The surface this antibody Fv covered on the Rho-binding antiterminator from Piscirickettsiaceae was a stretch of strands, the adjoining loops and the C-terminal tail, where exposed leucines sat among charged and polar side chains.

Target sequence: MPIACDLYSQLELAAMRGQTVELYANNDLRYRGPISTLATEKGKEYLVTPEQQKIPLEEIDRIETLN

Starting Fv: VH: EVQLQQSGAELVKPGASVKLSCTASGFTFLDTVMHWVKQRPEQGLEWIGRIIPANGSTRYDPKFQGKATITADTSSNSAYLQVSSLTSEDTAVYYCAREDVGLMGMDYWGQGTSVTVSS VL: DIQMTQTTSSLSASLGDRVTISCRASQDVSNYLNWYQQKPDGTVKLLIYYTSNLHSGVPSRFSGSGSGTDYSLTISNLEQEDVATYFCQQYRRRTLTFGGGTKLEIK

Backbone model:
């Protein structure tokens, strides 16, 4: 399932604010850390880490900002 | 120097409530997650819940939902745990612990607060 | 919720020994697993985070390993200061859970 637009917008704000986030899919932690940027490739959304790892946003249904 | 100073020991009666405090110094309180952990006598560690001081968001183990209330006061760099409707099963040491947002673990713990529930 | 099991509740070993403490999860925790040390006086410290990373200031004789549901803490060259109870803890889920602990004694 693609990430909901309101959650994607929250990630955009967190990235601009330099905040640390947690991403969940069905209560499972999928990522915790900072955001370098958000990207779309072949119709799929990703969170890009400072280490240039791509974290898929598919199935993400909850985020937390930690600071 | 990172410090978490917890409030003193409590002797309380069944049915009452208690509010424990944890005061932080030596780090940026708003860049942390504050946890509370219970340890019954000669037992293991049991996670109660946590608060994110930056936005007030809380989460609890379902076993403590309605039993425990976690709050924070950013002006005093303090976190609080209130435990209600006390029974003998609430007799324990209660720890606060911080988790830096850049880490994935409770890297500093307070000294613990002993709560004894007796009639 | 994910249950964490440390089947060995106490362990006795000699100075200089290598000891391994096991931790099993009821379901996959994908390396979201930490180890803590609780000294007899109650002091608790983070040892290992994310399965195998040493927290700052932790001696290199401590190491962690594992994947999926099975995880281990290894202490090489056991020292007197290592007398403590060791707890694993998962954070794969939003409800965090600890193992029951393994008490280490020096004979």
């Amino acid at each position: 399932m693609p990430i909901a637009c309101d959650l994607y917008s929250q990630l955009e704000l967190a990235a601009m604010r330099g905040q640390t986030v947690e991403l969940y899919a069905n209560n499972d932690l999928r990522y915790r850390g900072p955001i370098s940027t958000l990207a779309t490739e072949k119709g799929k959304e990703y969170l890009v880490t400072p280490e240039q790892q791509k974290i898929p946003l598919e199935e993400i249904d909850r985020i937390e900002t930690l600071n | 120097e990172v410090q978490l100073q917890q409030s003193g020991a409590e002797l309380v009666k069944p049915g009452a409530s208690v509010k424990l405090s944890c005061t932080a110094s030596g780090f940026t309180f708003l860049d942390t997650v504050m946890h509370w952990v219970k340890q019954r006598p000669e037992q293991g560690l049991e996670w109660i819940g946590r608060i994110i001081p930056a936005n007030g968001s809380t989460r609890y183990d379902p076993k403590f939902q309605g039993k425990a209330t976690i709050t924070a006061d950013t002006s005093s760099n303090s976190a609080y745990l209130q435990v209600s409707s006390l029974t003998s099963e609430d007799t324990a040491v209660y720890y606060c612990a911080r988790e830096d947002v850049g880490l994935m673990g409770m890297d500093y713990w307070g000294q613990g607060t002993s709560v004894t529930v007796s009639s | 919720d994910i249950q964490m099991t440390q089947t060995t509740s106490s362990l006795s070993a000699s100075l200089g020994d290598r000891v391994t403490i096991s931790c099993r999860a009821s379901q996959d925790v994908s390396n979201y697993l930490n180890w803590y040390q609780q000294k007899p006086d109650g002091t608790v410290k983070l040892l290992i985070y994310y399965t195998s990373n040493l927290h700052s200031g932790v001696p290199s004789r401590f190491s962690g390993s594992g994947s999926g549901t099975d995880y281990s803490l290894t202490i090489s060259n056991l020292e007197q200061e290592d007398v403590a109870t060791y707890f694993c803890q998962q954070y794969r889920r939003r409800t965090l859970t600890f193992g029951g602990g393994t008490k280490l004694e020096i004979k």

All structures and binding changes here were computed, and none was measured. Numbering is sequential along each chain, and binder residues are always marked heavy or light.

Step 1 combined heavy Glu99Asp, light His55Tyr and light Tyr91Gly. Heavy Glu99 in CDR-H3 had formed a salt bridge with target Arg32, light Tyr91 in CDR-L3 had rested against target Leu29, and light His55 in CDR-L2 had no lasting contact. The set was predicted to weaken binding, so the start remained the reference, the best design so far. The pose changed: heavy Asp99 met target Cys5, light Gly91 made a backbone hydrogen bond to target Leu7, and light Tyr55 stayed uninvolved. Shortening the acid and deleting the ring may have removed supports for the original orientation.

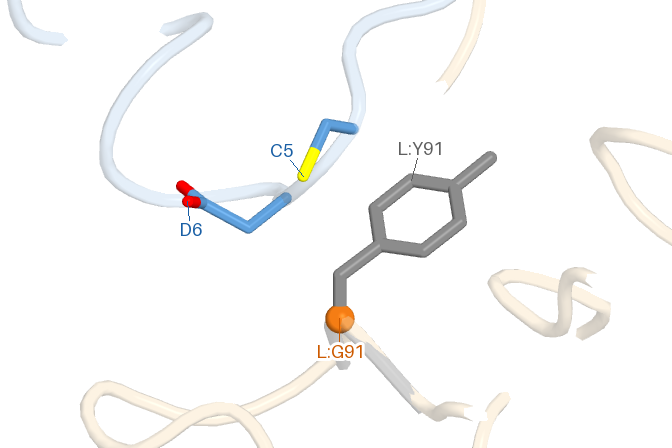
Light Tyr91Gly near target Cys5 and Asp6, with the old binder laid onto the new pose (old side chain gray, new orange, target blue). Here and below, any dashes link polar atoms that lie close in one sampled model; the text follows the consensus of the predictions, so the two can differ.

Step 2 paired light Tyr32Phe in CDR-L1 with light Arg94Glu in CDR-L3. The tyrosine had contacted target Leu29, while the arginine had hydrogen bonded to target Asn27 and lain against Tyr24 and the likewise positive Arg62. The pair was predicted to strengthen binding and became the reference. Light Phe32 still covered Leu29, and light Glu94 lost the Asn27 bond but kept the packing and formed a salt bridge with Arg62. Relieving charge repulsion was the likeliest reason, although neither mutation was tested alone.

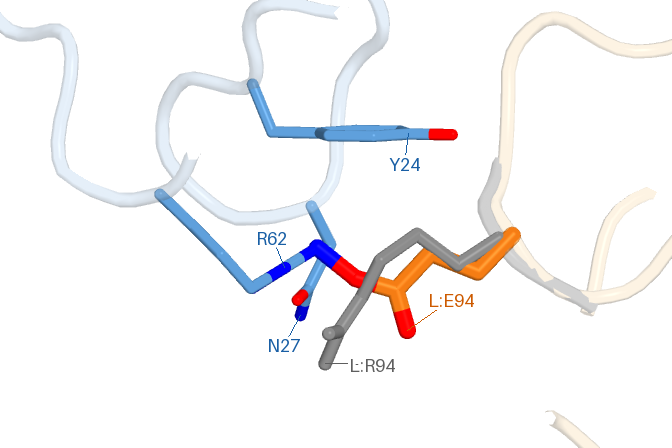
Light Arg94Glu with target Tyr24, Asn27 and Arg62.

Step 3 introduced heavy Leu103Thr in CDR-H3, where the leucine had grazed target Arg32, and light Phe32Val, where the ring had covered target Leu29. Predicted binding weakened, and both were dropped. Heavy Thr103 made a backbone hydrogen bond to Arg32, but light Val32 hardly reached Leu29, and light Tyr91 left that leucine to hydrogen bond with Arg32. The new polar contacts probably did not repay the lost hydrophobic burial.

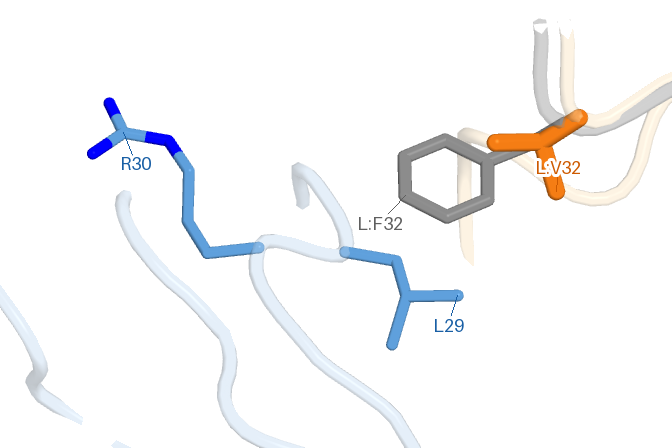
Light Phe32Val with target Leu29 and Arg30.

Step 4 tried heavy Leu30Thr, heavy Val101Phe and light Phe32Leu. Heavy Leu30 in CDR-H1 had brushed target Leu66 and Asn67, heavy Val101 in CDR-H3 had nestled against those two and Thr20, and light Phe32 had covered Leu29. Predicted binding was about unchanged, and the reference stood. In a different pose, heavy Phe101 contacted target Thr20, Arg32 and Leu66, heavy Thr30 was disengaged, and light Leu32 only skimmed Leu29 and Arg30. Gains and losses may have cancelled.

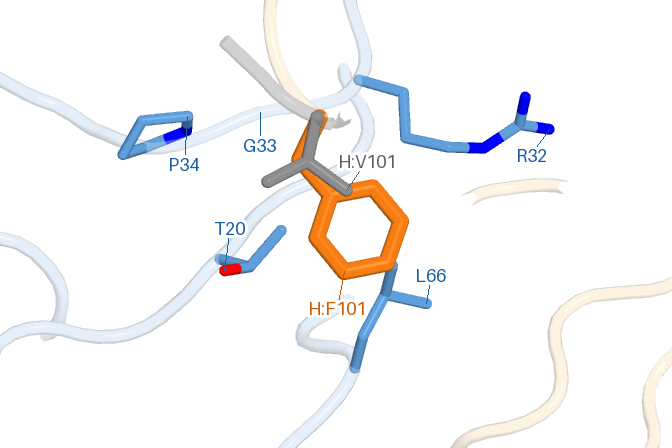
Heavy Val101Phe with target Thr20, Arg32 and Leu66, the old binder laid onto the new pose.

Step 5 made heavy Leu30Tyr, heavy Arg50Gln and light Arg92Leu. Heavy Leu30 had brushed the target's tail, and heavy Arg50 in CDR-H2 had paired with target Glu64. Light Arg92 in CDR-L3, though close to target Arg30, had a salt bridge to Asp28 and a backbone hydrogen bond to Leu29. The combination was predicted to weaken binding greatly and was discarded. No reliable pose emerged, so the removal of salt bridges on both chains was only a plausible cause.

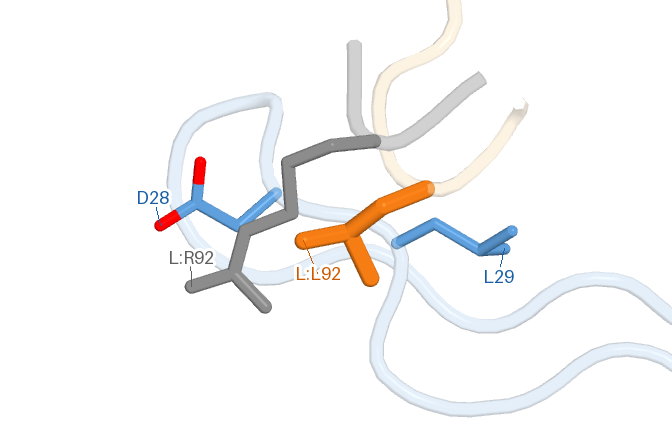
Light Arg92Leu with target Asp28 and Leu29.

Step 6 was light Arg93Gln alone, replacing a CDR-L3 arginine that had leaned on target Asn27 and formed a salt bridge with Asp28. Modelled binding hardly moved, and the arginine stayed. The glutamine hydrogen bonded to Asp28, suggesting that a neutral polar partner could serve this acid about as well as a charged one.

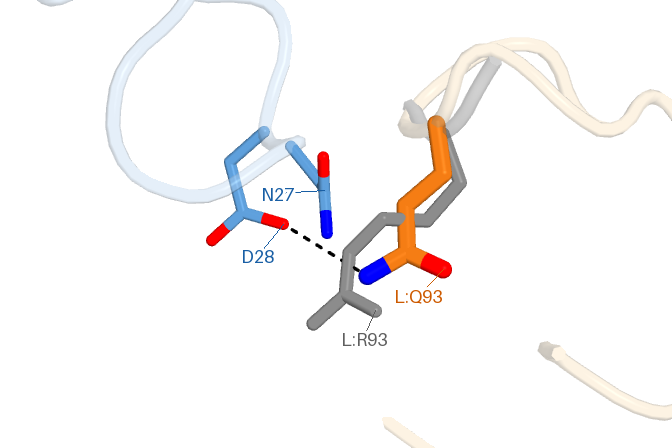
Light Arg93Gln with target Asn27 and Asp28.

Step 7 tested heavy Thr32Trp in CDR-H1, where the threonine had only grazed target Leu66. It was predicted to weaken binding sharply and was rejected. The tryptophan found no stable contact, and neighbouring heavy Asp31 lost its hydrogen bond to target Asn67. The bulky indole may have distorted the loop, a risk even at positions with little direct contact.

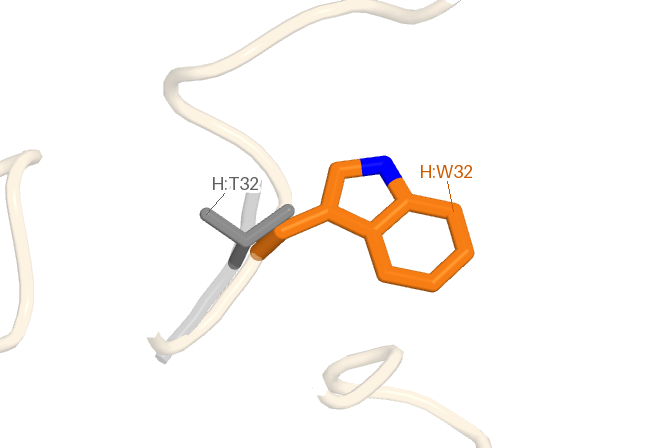
Heavy Thr32Trp, with no target residue close enough to draw.

Step 8 joined light Arg93Ser to light Glu94Trp. The arginine had paired with target Asp28, and the glutamate with Arg62 while lying against Tyr24. Computed binding weakened greatly, and neither mutation was kept. The complex could not be placed with confidence. Since glutamine had been tolerated at light 93, lost charge there seemed an insufficient explanation; serine's short reach or tryptophan's bulk may have mattered more.

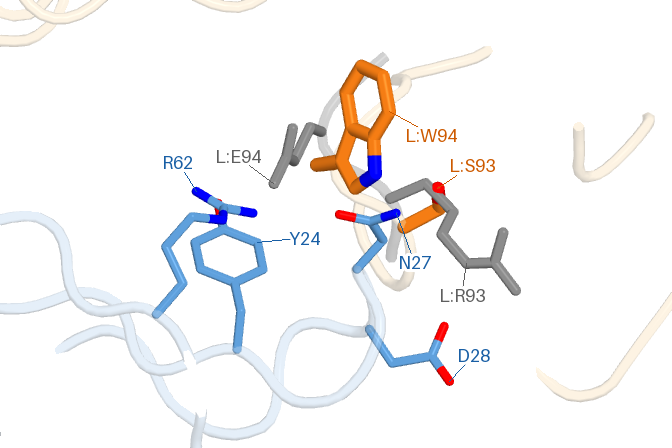
Light Glu94Trp and Arg93Ser with target Tyr24, Asn27, Asp28 and Arg62.

Step 9 was heavy Ile52Met, at a CDR-H2 residue that had pressed against target Leu66. This was predicted to weaken binding severely, so the isoleucine remained. With no trustworthy pose, contacts could not explain the result. Perhaps the stiff, branched isoleucine provided a shape that flexible methionine could not, although both are hydrophobic.

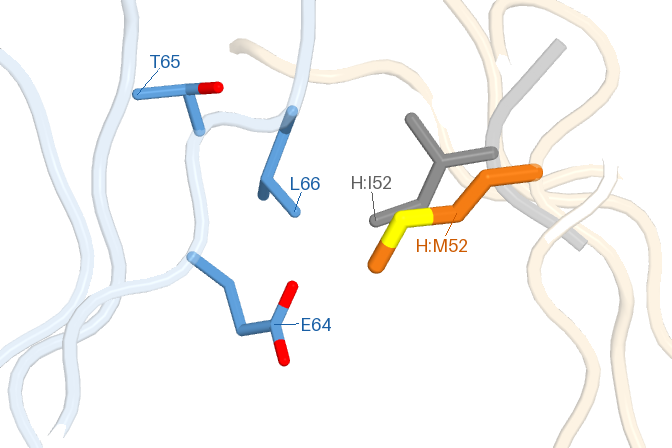
Heavy Ile52Met with target Glu64, Thr65 and Leu66.

Step 10 introduced heavy Gly102Tyr at a CDR-H3 position with no persistent target contact. The mutation was predicted to strengthen binding and entered the reference. The tyrosine hydrogen bonded to target Asn67, probably giving the loop an extra hold on the tail.

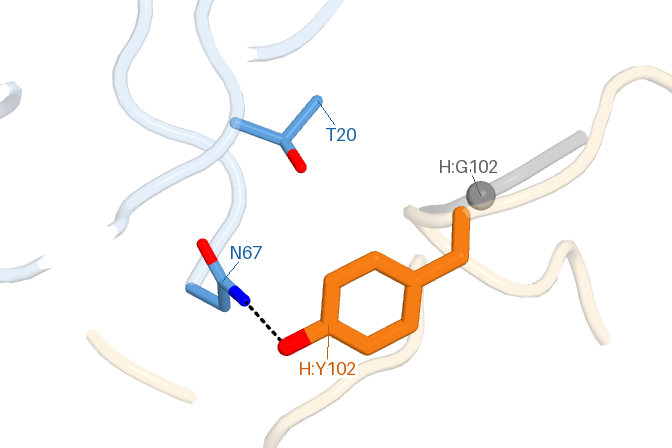
Heavy Gly102Tyr with target Thr20 and Asn67.

Step 11 combined heavy Val101Gln and light Arg92Met. The valine had fitted against target Thr20, Leu66 and Asn67, and the arginine had engaged Asp28 and the Leu29 backbone. Predicted binding became much weaker, and the pair was set aside. Heavy Gln101 lost Leu66 and only skimmed the others, while light Met92 kept the packing and backbone bond without the salt bridge. The links from heavy Arg50 to target Glu64 and heavy Leu103 to target Arg32 also vanished. Polarity at a hydrophobic contact, the missing charge, or both could have been responsible.

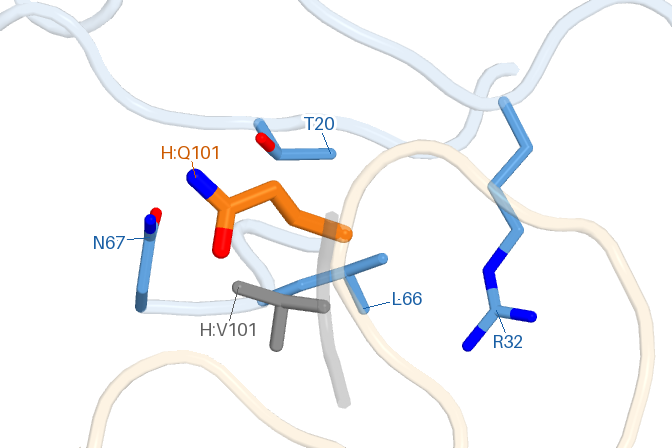
Heavy Val101Gln with target Thr20, Arg32, Leu66 and Asn67.

Step 12 tried light Tyr91Ile, replacing a ring that had rested on target Leu29. Binding was predicted to stay about level, and the reference held. The isoleucine scarcely reached Leu29, and heavy Ser57 lost a hydrogen bond to target Glu64, so neither contact appeared essential.

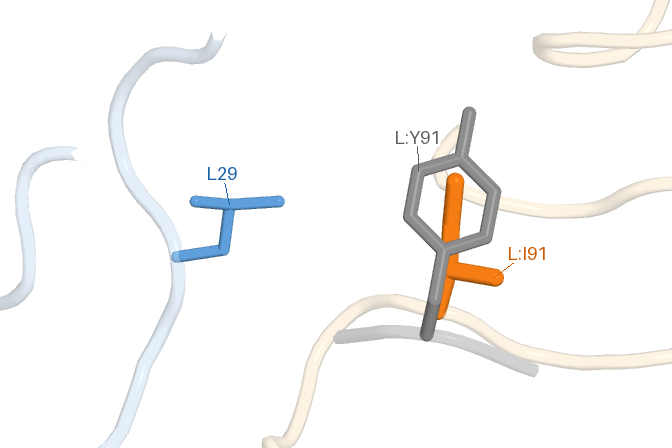
Light Tyr91Ile with target Leu29.

Step 13 made heavy Thr32Val, heavy Tyr102Asn and light Tyr91Gln. The old residues had, respectively, grazed target Leu66, hydrogen bonded to Asn67 and rested on Leu29. The prediction showed little change, and none was adopted. Heavy Val32 still grazed Leu66, heavy Asn102 brushed Thr20, and light Gln91 skimmed Leu29 and Arg32. These sparser contacts did not explain why predicted binding held up.

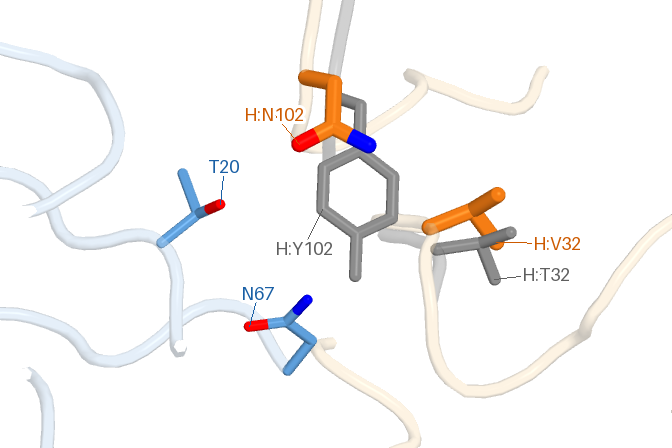
Heavy Tyr102Asn and Thr32Val with target Thr20 and Asn67.

Step 14 brought together heavy Ser57Lys in CDR-H2, heavy Leu103Gly and light Tyr91Phe. The serine had hydrogen bonded to target Glu64, the leucine's backbone had bonded to Arg32, and the tyrosine had contacted Leu29. The set was predicted to strengthen binding and became the reference. Heavy Gly103 and light Phe91 preserved their contacts, while heavy Lys57 only brushed Glu64. Heavy Arg50 switched from target Glu64 to Glu22, and heavy Arg59 gained a salt bridge to Glu22 and a hydrogen bond to Tyr24. That rearranged network may explain the gain, but no single mutation could be credited.

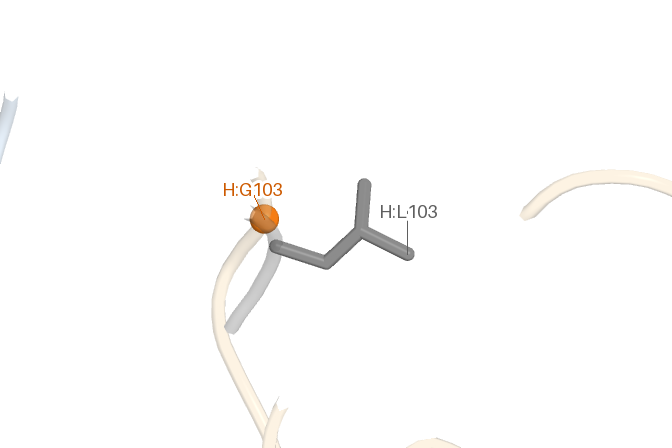
Heavy Leu103Gly, with no target residue close enough to draw.

Step 15 paired heavy Arg59Trp in CDR-H2 with light Glu94Asn. The arginine had engaged target Glu22 and Tyr24 near the positive Arg62, with which the glutamate had formed a salt bridge. Predicted binding was essentially the same, leaving the reference in place. Heavy Trp59 just grazed Arg62, while light Asn94 hydrogen bonded to Tyr24 and Arg62. Reduced repulsion and new hydrogen bonds may have offset the lost salt bridges.

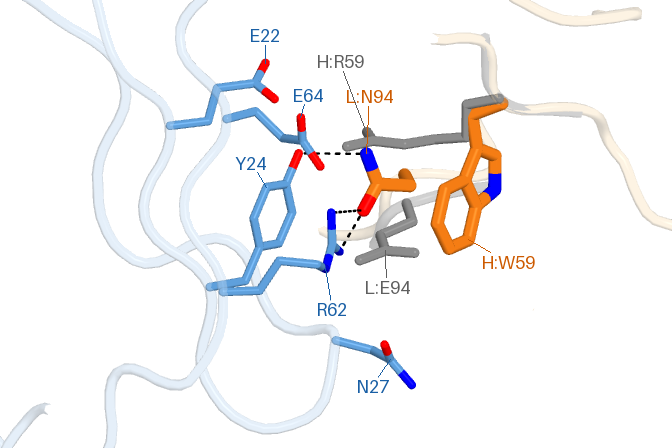
Light Glu94Asn and heavy Arg59Trp with target Glu22, Tyr24 and Arg62.

The best design came from step 14 and was predicted to bind far more strongly than the start. It carried heavy Ser57Lys, Gly102Tyr and Leu103Gly, and light Tyr32Phe, Tyr91Phe and Arg94Glu.

Final Fv: VH: EVQLQQSGAELVKPGASVKLSCTASGFTFLDTVMHWVKQRPEQGLEWIGRIIPANGKTRYDPKFQGKATITADTSSNSAYLQVSSLTSEDTAVYYCAREDVYGMGMDYWGQGTSVTVSS VL: DIQMTQTTSSLSASLGDRVTISCRASQDVSNFLNWYQQKPDGTVKLLIYYTSNLHSGVPSRFSGSGSGTDYSLTISNLEQEDVATYFCQQFRRETLTFGGGTKLEIK

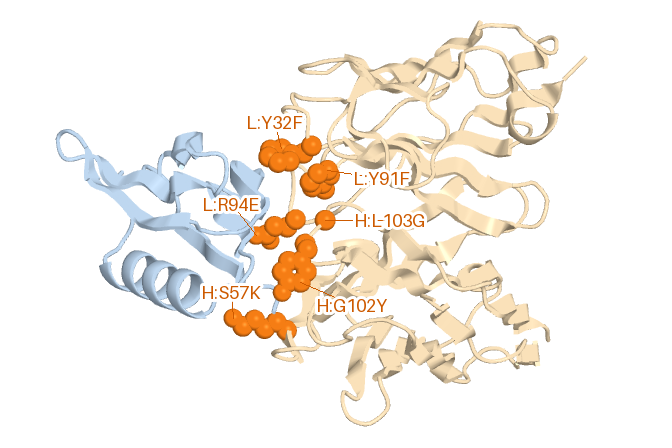
The final complex, target pale blue and binder pale orange, with side chains that differ from the start as orange spheres.

Overall, the predictions favored hydrophobic cover for the target's leucines: branched heavy Val33, Ile52 and Val101 at Leu66, and light Phe32 and Phe91 at Leu29, although light 91 tolerated isoleucine. Around these they favored complementary charges, with heavy Glu99 at target Arg32, heavy Arg50 and Arg59 at Glu22, light Arg92 and Arg93 at Asp28, and light Glu94 at Arg62. Neutral hydrogen bonders also served at light 93 and, alongside another mutation, light 94. Heavy Asp31 and Tyr102 supplied hydrogen bonds to target Asn67, while heavy 103 needed only its backbone.

The predictions disfavored tryptophan at heavy 32 and methionine at heavy 52. Less certainly, because the mutations came in groups, they argued against a positive charge at light 94, a polar residue at heavy 101, valine at light 32, glycine at light 91, and giving up the salt bridges of heavy 50, heavy 99 or light 92.